# Fitting a nanobody to a subtilisin inhibitor domain

An arginine, with its long stalk and flat, positively charged tip, sits in one of the loops of the target, the subtilisin inhibitor domain-containing protein of Amycolatopsis acidiphila. The binder was a nanobody of 118 residues.

Target sequence: MVVLPHAASAAEPEQALVHASPQNDCKLNVRAGADVGSTLLATLSCTNYTTCVSATDVPCGPYATGGVYTCVGSDGKQLTDNRWAEVAWRAPQKSYVAVGCAVFRA

Starting nanobody: EVQLVESGGGLVQAGGSLRLSCAASGSISIIQERRWYRQAPGKQRELVASIDDDGDTNYVDSVKGRFTISRDNAENTLYLQMNSLKPEDTAVYYCWDLRIGPDPRPYWGQGTQVTVSS

Modelled complex:
Amino acid sequence: MVVLPHAASAAEPEQALVHASPQNDCKLNVRAGADVGSTLLATLSCTNYTTCVSATDVPCGPYATGGVYTCVGSDGKQLTDNRWAEVAWRAPQKSYVAVGCAVFRA
Amino acid sequence: EVQLVESGGGLVQAGGSLRLSCAASGSISIIQERRWYRQAPGKQRELVASIDDDGDTNYVDSVKGRFTISRDNAENTLYLQMNSLKPEDTAVYYCWDLRIGPDPRPYWGQGTQVTVSS
Repeated sequence: MVVLPHAASAAEPEQALVHASPQNDCKLNVRAGADVGSTLLATLSCTNYTTCVSATDVPCGPYATGGVYTCVGSDGKQLTDNRWAEVAWRAPQKSYVAVGCAVFRA
Repeated sequence: EVQLVESGGGLVQAGGSLRLSCAASGSISIIQERRWYRQAPGKQRELVASIDDDGDTNYVDSVKGRFTISRDNAENTLYLQMNSLKPEDTAVYYCWDLRIGPDPRPYWGQGTQVTVSS
């Protein structure tokens, strides 16, 4: 079902929180681009958060395809992936986190 | 329960100033970040300014040099000083804070109308 949003100012936008995972030593890098070589803006922790820019079909989606990274995934196993999520770390500056390494909290 | 209440909006001529306030209430844990957003008719809500718990501030380019975000932690109050107002600043302004702790979540205010006439 497609729900057509109207310009209602009273509805709260859905905002998922983003934080690091314990499997990755409670470190999650926030970068200026969707690539591990891009400028490092901050490192989030398991108790330091940012918010997603959007959360349409998937948490913090839609995802951008970017540079390849590795980390420990949610199943506790090594993950190699290239999906990045835009986050609102000190917006309006564009910033990204590696999807497979992040914990998204609705 | 209302956790954030904005005030200070109104009608002002272009070039004028307004100061918005946002009073935080309820059980206040650690506030990691506070923001002002605005939403003009027919547009999506946009971030205007932010201040984190270290006092670092950020602004959208269209308001830099005109708007100043600040806070008073003793009063749990967030401010937005708006100078040199333009008709394009007309919007409902919302405050927002991110409270962290055992149950982290963001909170929104209900908004205050700012109207800038030419």

All structures and outcomes here came from computation, and none was measured by experiment. Residues are numbered sequentially along each chain, with no antibody numbering scheme. In each round, a script made replacements in the best design so far, and the variant was compared with that design.

## The nanobody's CDR loops

Round 1 combined Q32V in CDR1 with D52S in CDR2. The starting design had no reliable placement on the target, so none of its residues had contacts that could be trusted. The predicted outcome for binding was a loss. The variant also lacked a dependable placement, leaving no structural explanation.

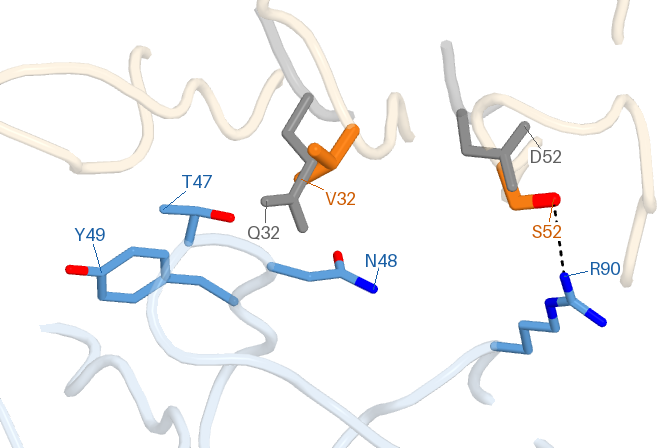
Binder replacements Q32V and D52S with target T47, N48, Y49 and R90, showing old side chains in gray, new ones in orange and target residues in blue. These views use one predicted model apiece and draw its polar contacts as dashes; the text counts only contacts that most of the models share.

Round 2 made the replacement P106V in CDR3. The computed verdict was a roughly equivalent binder. Valine frees the backbone from proline's ring, but the nanobody's position stayed uncertain and the change was not kept.

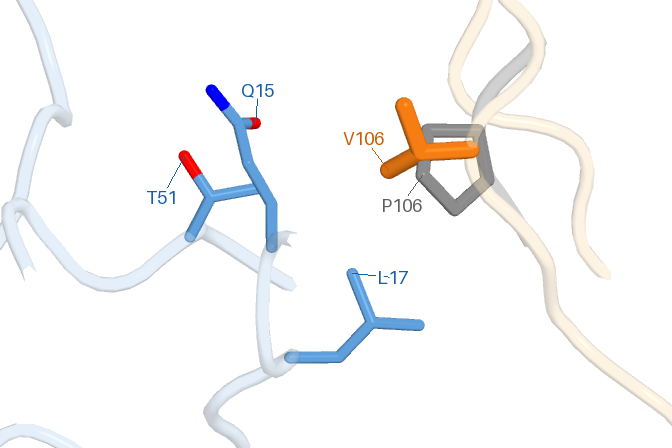
Binder P106V with target Q15, L17 and T51.

Round 3 put a proline into CDR3 with L98P. The modelled grip on the target loosened. Proline may have strained the local backbone, though there were no reliable contacts to check this against.

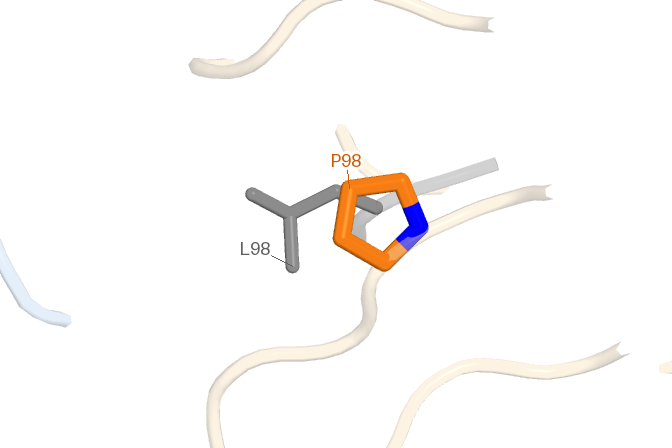
Binder L98P, with the old binder laid onto the new pose and no target residue near enough to draw.

Round 4 introduced aromatic side chains through N58Y in CDR2 and I100W in CDR3. By prediction, this was probably a worse binder. The added ring surface brought no well-defined way of docking.

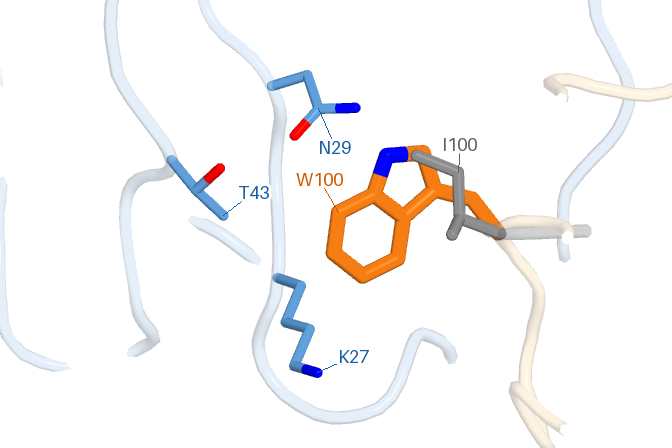
Binder I100W with target K27, N29 and T43, the old binder overlaid on the new pose.

Round 5 paired Q32V with R34M, making CDR1 less polar. Against the starting design, the computed result was a loss, again without a trustworthy pose. Q32V was never tried alone, so its share remained unknown.

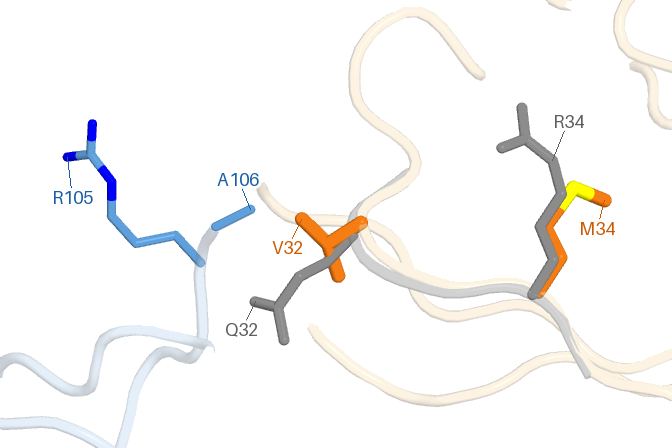
Binder Q32V and R34M with target R105 and A106, the old binder overlaid on the new pose.

Round 6 combined Y59R in CDR2 with L98W in CDR3. The predicted verdict was an impaired binder. Its placement was too uncertain to suggest why, and the starting sequence remained the best design so far.

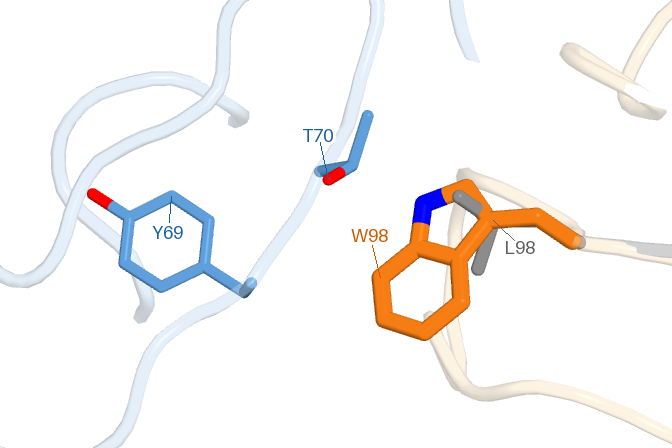
Binder L98W with target Y69 and T70, the old binder overlaid on the new pose.

## CDR2, CDR3 and the target's loops

Round 7 removed a negative charge from CDR2 with D52H and shortened a CDR3 side chain with I100V. Neither old residue had an assignable partner. The modelled grip tightened greatly, and this became the best design so far.

The nanobody now had a credible pose. Its H52 lay against target R90 and hydrogen-bonded to it, while its V100 rested on target Y49. Histidine may suit an arginine because it offers both a flat ring and a nitrogen that can accept a hydrogen bond, and valine gives a tyrosine ring a compact nonpolar neighbour. The credit could not be divided, and both replacements were carried forward.

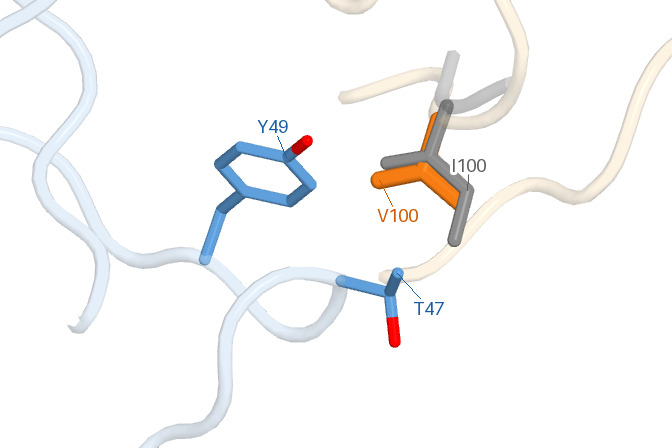
Binder I100V with target T47 and Y49.

Round 8 made N58G, removing a CDR2 side chain that had leaned on target R90. The change was predicted to be probably neutral, and it was not kept. Glycine only grazed target A91, which suggested that the asparagine's contact had contributed little.

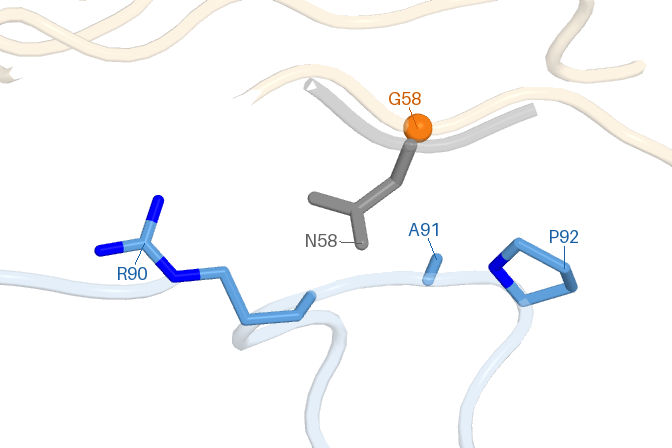
Binder N58G with target R90, A91 and P92.

Round 9 combined E33Q in CDR1 with N58D. Binder E33 had brushed target A88 and W89, and N58 had rested against target R90. Relative to the best design so far, the predicted outcome was a large loss.

Binder Q33 kept the same faint contacts, D58 stayed against target R90 and formed a salt bridge with it, and H52 gained contact with target W89. These contacts did not explain the loss, which could have come from either replacement. A new salt bridge in a model was evidently no guarantee of a better design.

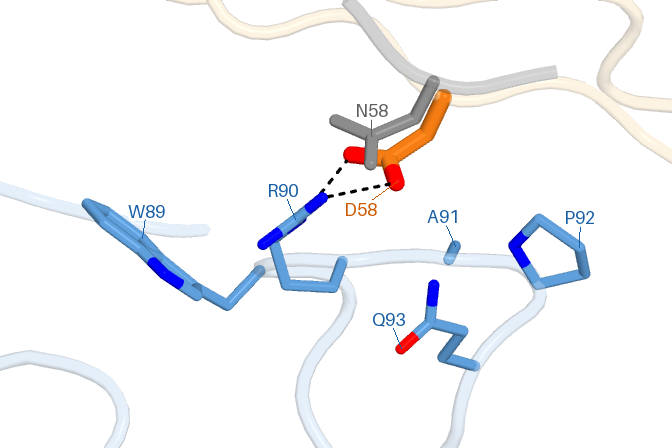
Binder N58D with target W89, R90, A91, P92 and Q93.

Round 10 made Y59K, at a CDR2 tyrosine that only just reached target P92. The computed verdict was an equivalent binder, and the tyrosine stayed. Lysine made the same marginal contact, as might be expected at the edge of an interface.

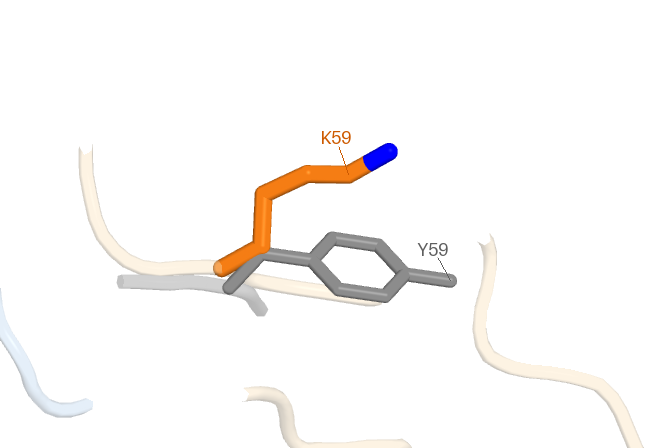
Binder Y59K, with no target residue near enough to draw.

Round 11 paired D56T in CDR2 with R105M in CDR3. Binder D56 had lain against target R90 in a salt bridge, while binder R105 had skimmed target E14 and L17. The predicted grip loosened sharply.

Binder T56 still touched target R90 but could not pair with its charge, and the hydrogen bond from binder H52 also disappeared. Binder M105 grazed only target L17. The aspartate may have helped hold the target arginine in position for the histidine, although a cost from R105M could not be excluded.

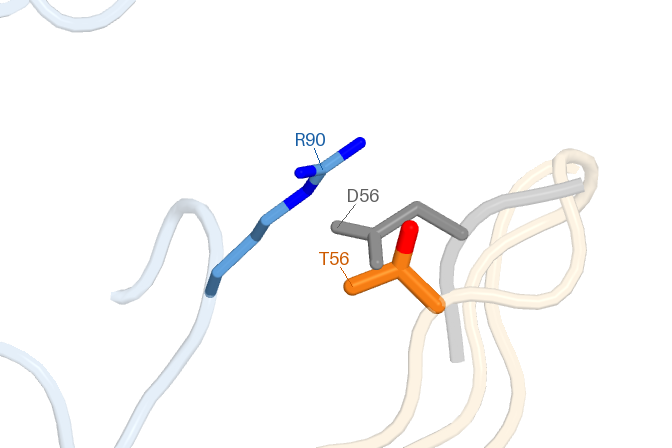
Binder D56T with target R90.

## Around target Y49 and R90

Round 12 combined S50T in CDR2 with L98F in CDR3. Binder S50 had lightly touched target A91, and L98 had nestled against target L17 and Y49. By prediction, this was probably a much worse binder. The variant could no longer be placed with confidence. A rigid phenyl ring may have fitted poorly in the leucine's space, but threonine's extra methyl group could also have mattered.

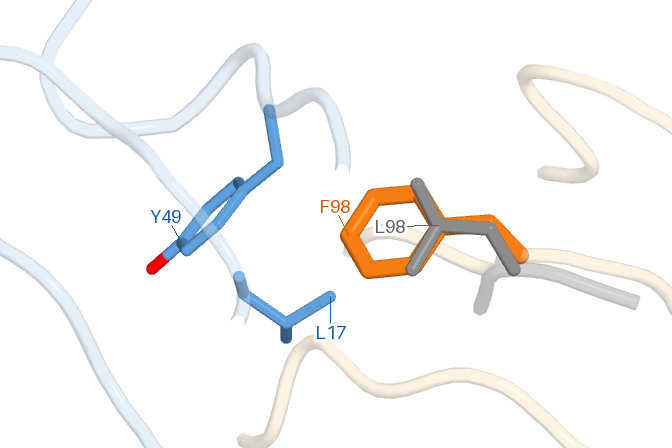
Binder L98F with target L17 and Y49.

Round 13 tried S50T with binder R105Y. The serine had been in faint contact with target A91, and the arginine with target E14 and L17. The computed outcome for binding was a loss.

Binder T50 still scarcely reached target A91, Y105 hydrogen-bonded to target E14, and binder L47 gained contact with target P92. Nothing in these contacts accounted for the result. S50T and the removal of binder R105 had each appeared in an earlier losing pair, but neither was tested alone.

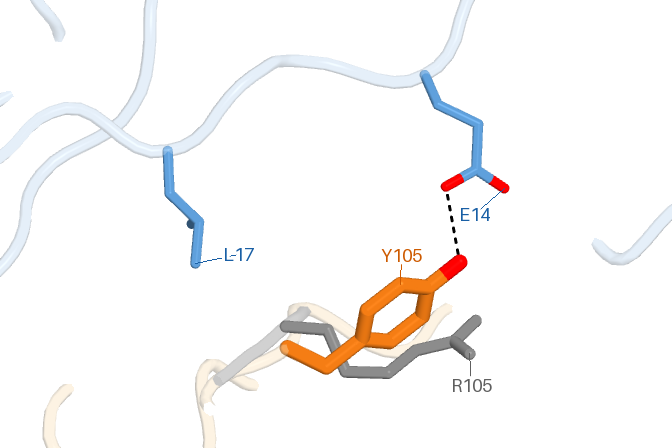
Binder R105Y with target E14 and L17.

Round 14 combined H52F with V100I, which restored the original isoleucine. Binder H52 had both pressed on and hydrogen-bonded to target R90, and V100 had touched target Y49. The predicted verdict was an impaired binder.

Both new side chains kept those partners, but phenylalanine could not make the hydrogen bond, and the pose shifted. Binder D56 lost its salt bridge to target R90 and binder L98 came away from target Y49, although binder N58 gained a hydrogen bond to the backbone of target R90. A ring alone seemed an incomplete substitute for histidine, with the caveat that the larger residue at 100 may have contributed.

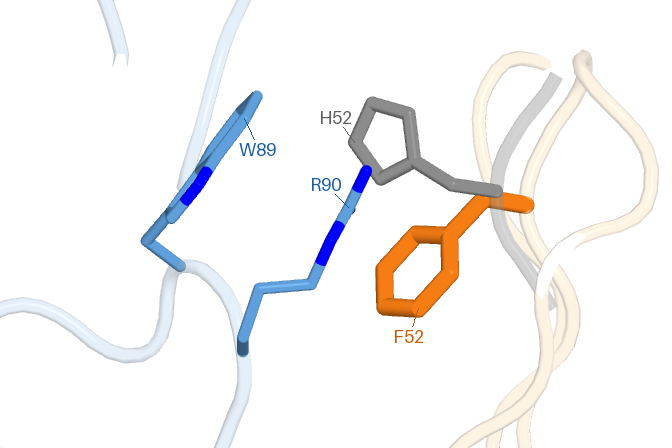
Binder H52F with target W89 and R90.

Round 15 paired R35L in CDR1 with L98Y. Binder R35 had hydrogen-bonded to target T51 and the backbone of target A88, while L98 had sat against target L17 and Y49. The modelled grip loosened greatly.

In a shifted pose, binder L35 touched target A88 without the arginine's hydrogen bonds. Binder Y98 kept target L17 and hydrogen-bonded to the backbone of target R105, and binder H52 gained contact with target W89. However, neither Y98 nor binder P104 now lay against target Y49. The lost polar bonds and the reduced cover on that tyrosine were both plausible causes.

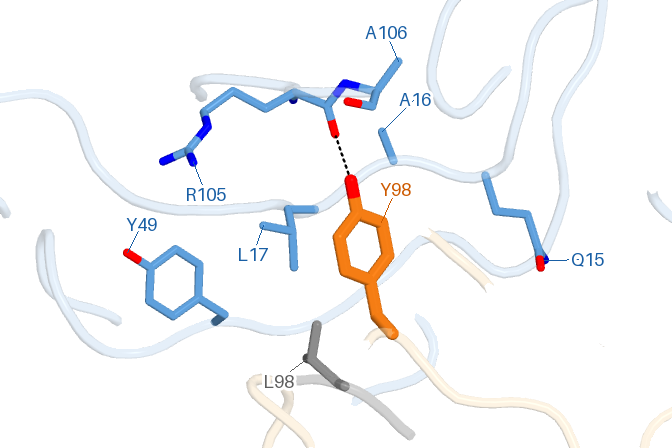
Binder L98Y with target residues including L17, Y49 and R105.

Round 16 made P104I, replacing a CDR3 proline that had rested on target Y49 and R105. The prediction marked this as probably a worse binder. Isoleucine contacted target T47 and Y49 and made a backbone hydrogen bond to target R105, but the pose moved and binder V100 lost its hold on target Y49. Proline's rigidity may have shaped the loop so that its neighbours could reach that ring.

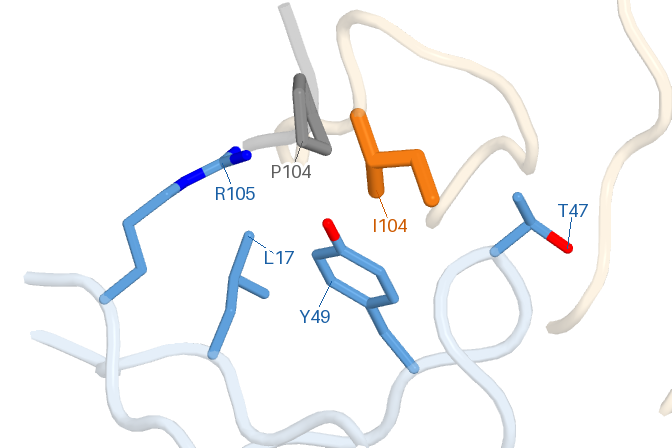
Binder P104I with target L17, T47, Y49 and R105.

## CDR2 and the target loop from W89 to Q93

Round 17 made N58R, at the asparagine lying against target R90. The predicted outcome was a gain over the round 7 design, and the variant became the best design so far.

With a shift in pose, binder R58 lay along target R90 and hydrogen-bonded to its backbone and to target Q93. This brought like charges close together. Arginine's reach and hydrogen bonds apparently outweighed the repulsion, perhaps helped by the negative charges of binder D54 and D56.

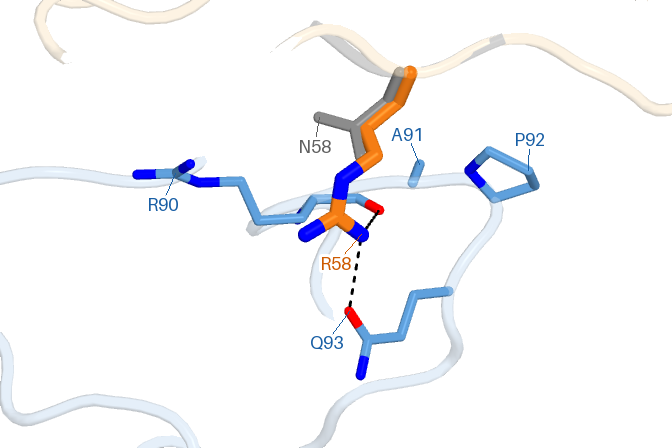
Binder N58R with target R90, A91, P92 and Q93.

Round 18 made H52I, replacing the histidine that lay against target R90 and hydrogen-bonded to it. The computed verdict was a severely impaired binder.

Isoleucine hardly reached target R90. Binder D54 lost its salt bridge to that residue and R58 lost its bond to the same residue's backbone, while binder V60 gained contact with target P92. This single replacement isolated the importance of position 52, and suggested that histidine organized the surrounding polar contacts as well as making its own.

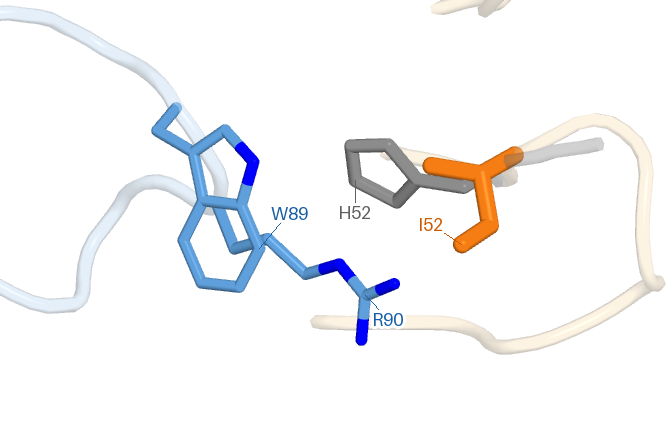
Binder H52I with target W89 and R90.

Round 19 combined D56E and R58K, both of which preserved charge. Binder D56 had formed a salt bridge with target R90, and R58 had lain along that arginine, bonding to its backbone and to target Q93. The predicted grip loosened greatly.

Binder E56 kept the salt bridge, and K58 still touched target R90 but made none of the hydrogen bonds. Lysine lacks arginine's broad hydrogen-bonding tip and glutamate is longer than aspartate, so geometry probably mattered beyond charge at one or both positions.

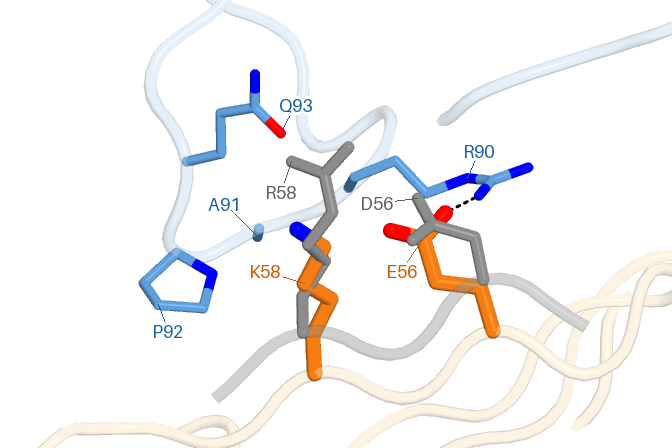
Binder R58K and D56E with target R90, A91, P92 and Q93.

## The whole interface

The best design overall came from round 17 and carried D52H, N58R and I100V. It was predicted to bind far better than the start, and its interface was modelled with confidence.

Final nanobody: EVQLVESGGGLVQAGGSLRLSCAASGSISIIQERRWYRQAPGKQRELVASIHDDGDTRYVDSVKGRFTISRDNAENTLYLQMNSLKPEDTAVYYCWDLRVGPDPRPYWGQGTQVTVSS

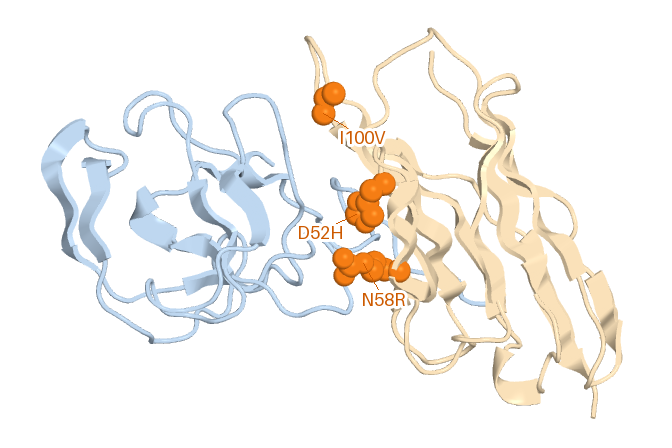
The final complex, with the target in pale blue, the binder in pale orange and the side chains that differ from the start as orange spheres.

The predictions favored a binder that surrounded target R90 with well-fitted polar side chains: histidine at 52 for packing and a hydrogen bond, aspartates at 54 and 56 for salt bridges, and arginine at 58 to reach the target backbone and Q93. Around target Y49 they favored compact nonpolar residues, namely binder L98, V100 and P104, with L98 also touching target L17. Between these patches, binder R35 hydrogen-bonded to target T51 and the backbone of A88.

Other modelled contacts were never tested individually. Binder Q32 lay against target Y49 and bonded to its backbone, W96 rested on target T51, and D103 formed a salt bridge with target R105. In the nanobody's framework, R45 and L47 met target P13 and A91, respectively.

The predictions disfavored a purely nonpolar side chain at binder position 52 and isoleucine in place of P104. Less certainly, because the replacements came in pairs, they also disfavored aromatic rings at 98, threonine at 50, aspartate or lysine at 58, and giving up binder R35, D56 or R105. Above all, they favored keeping the contacts around target R90 and Y49 intact, since new contacts elsewhere did not make up for disturbing them.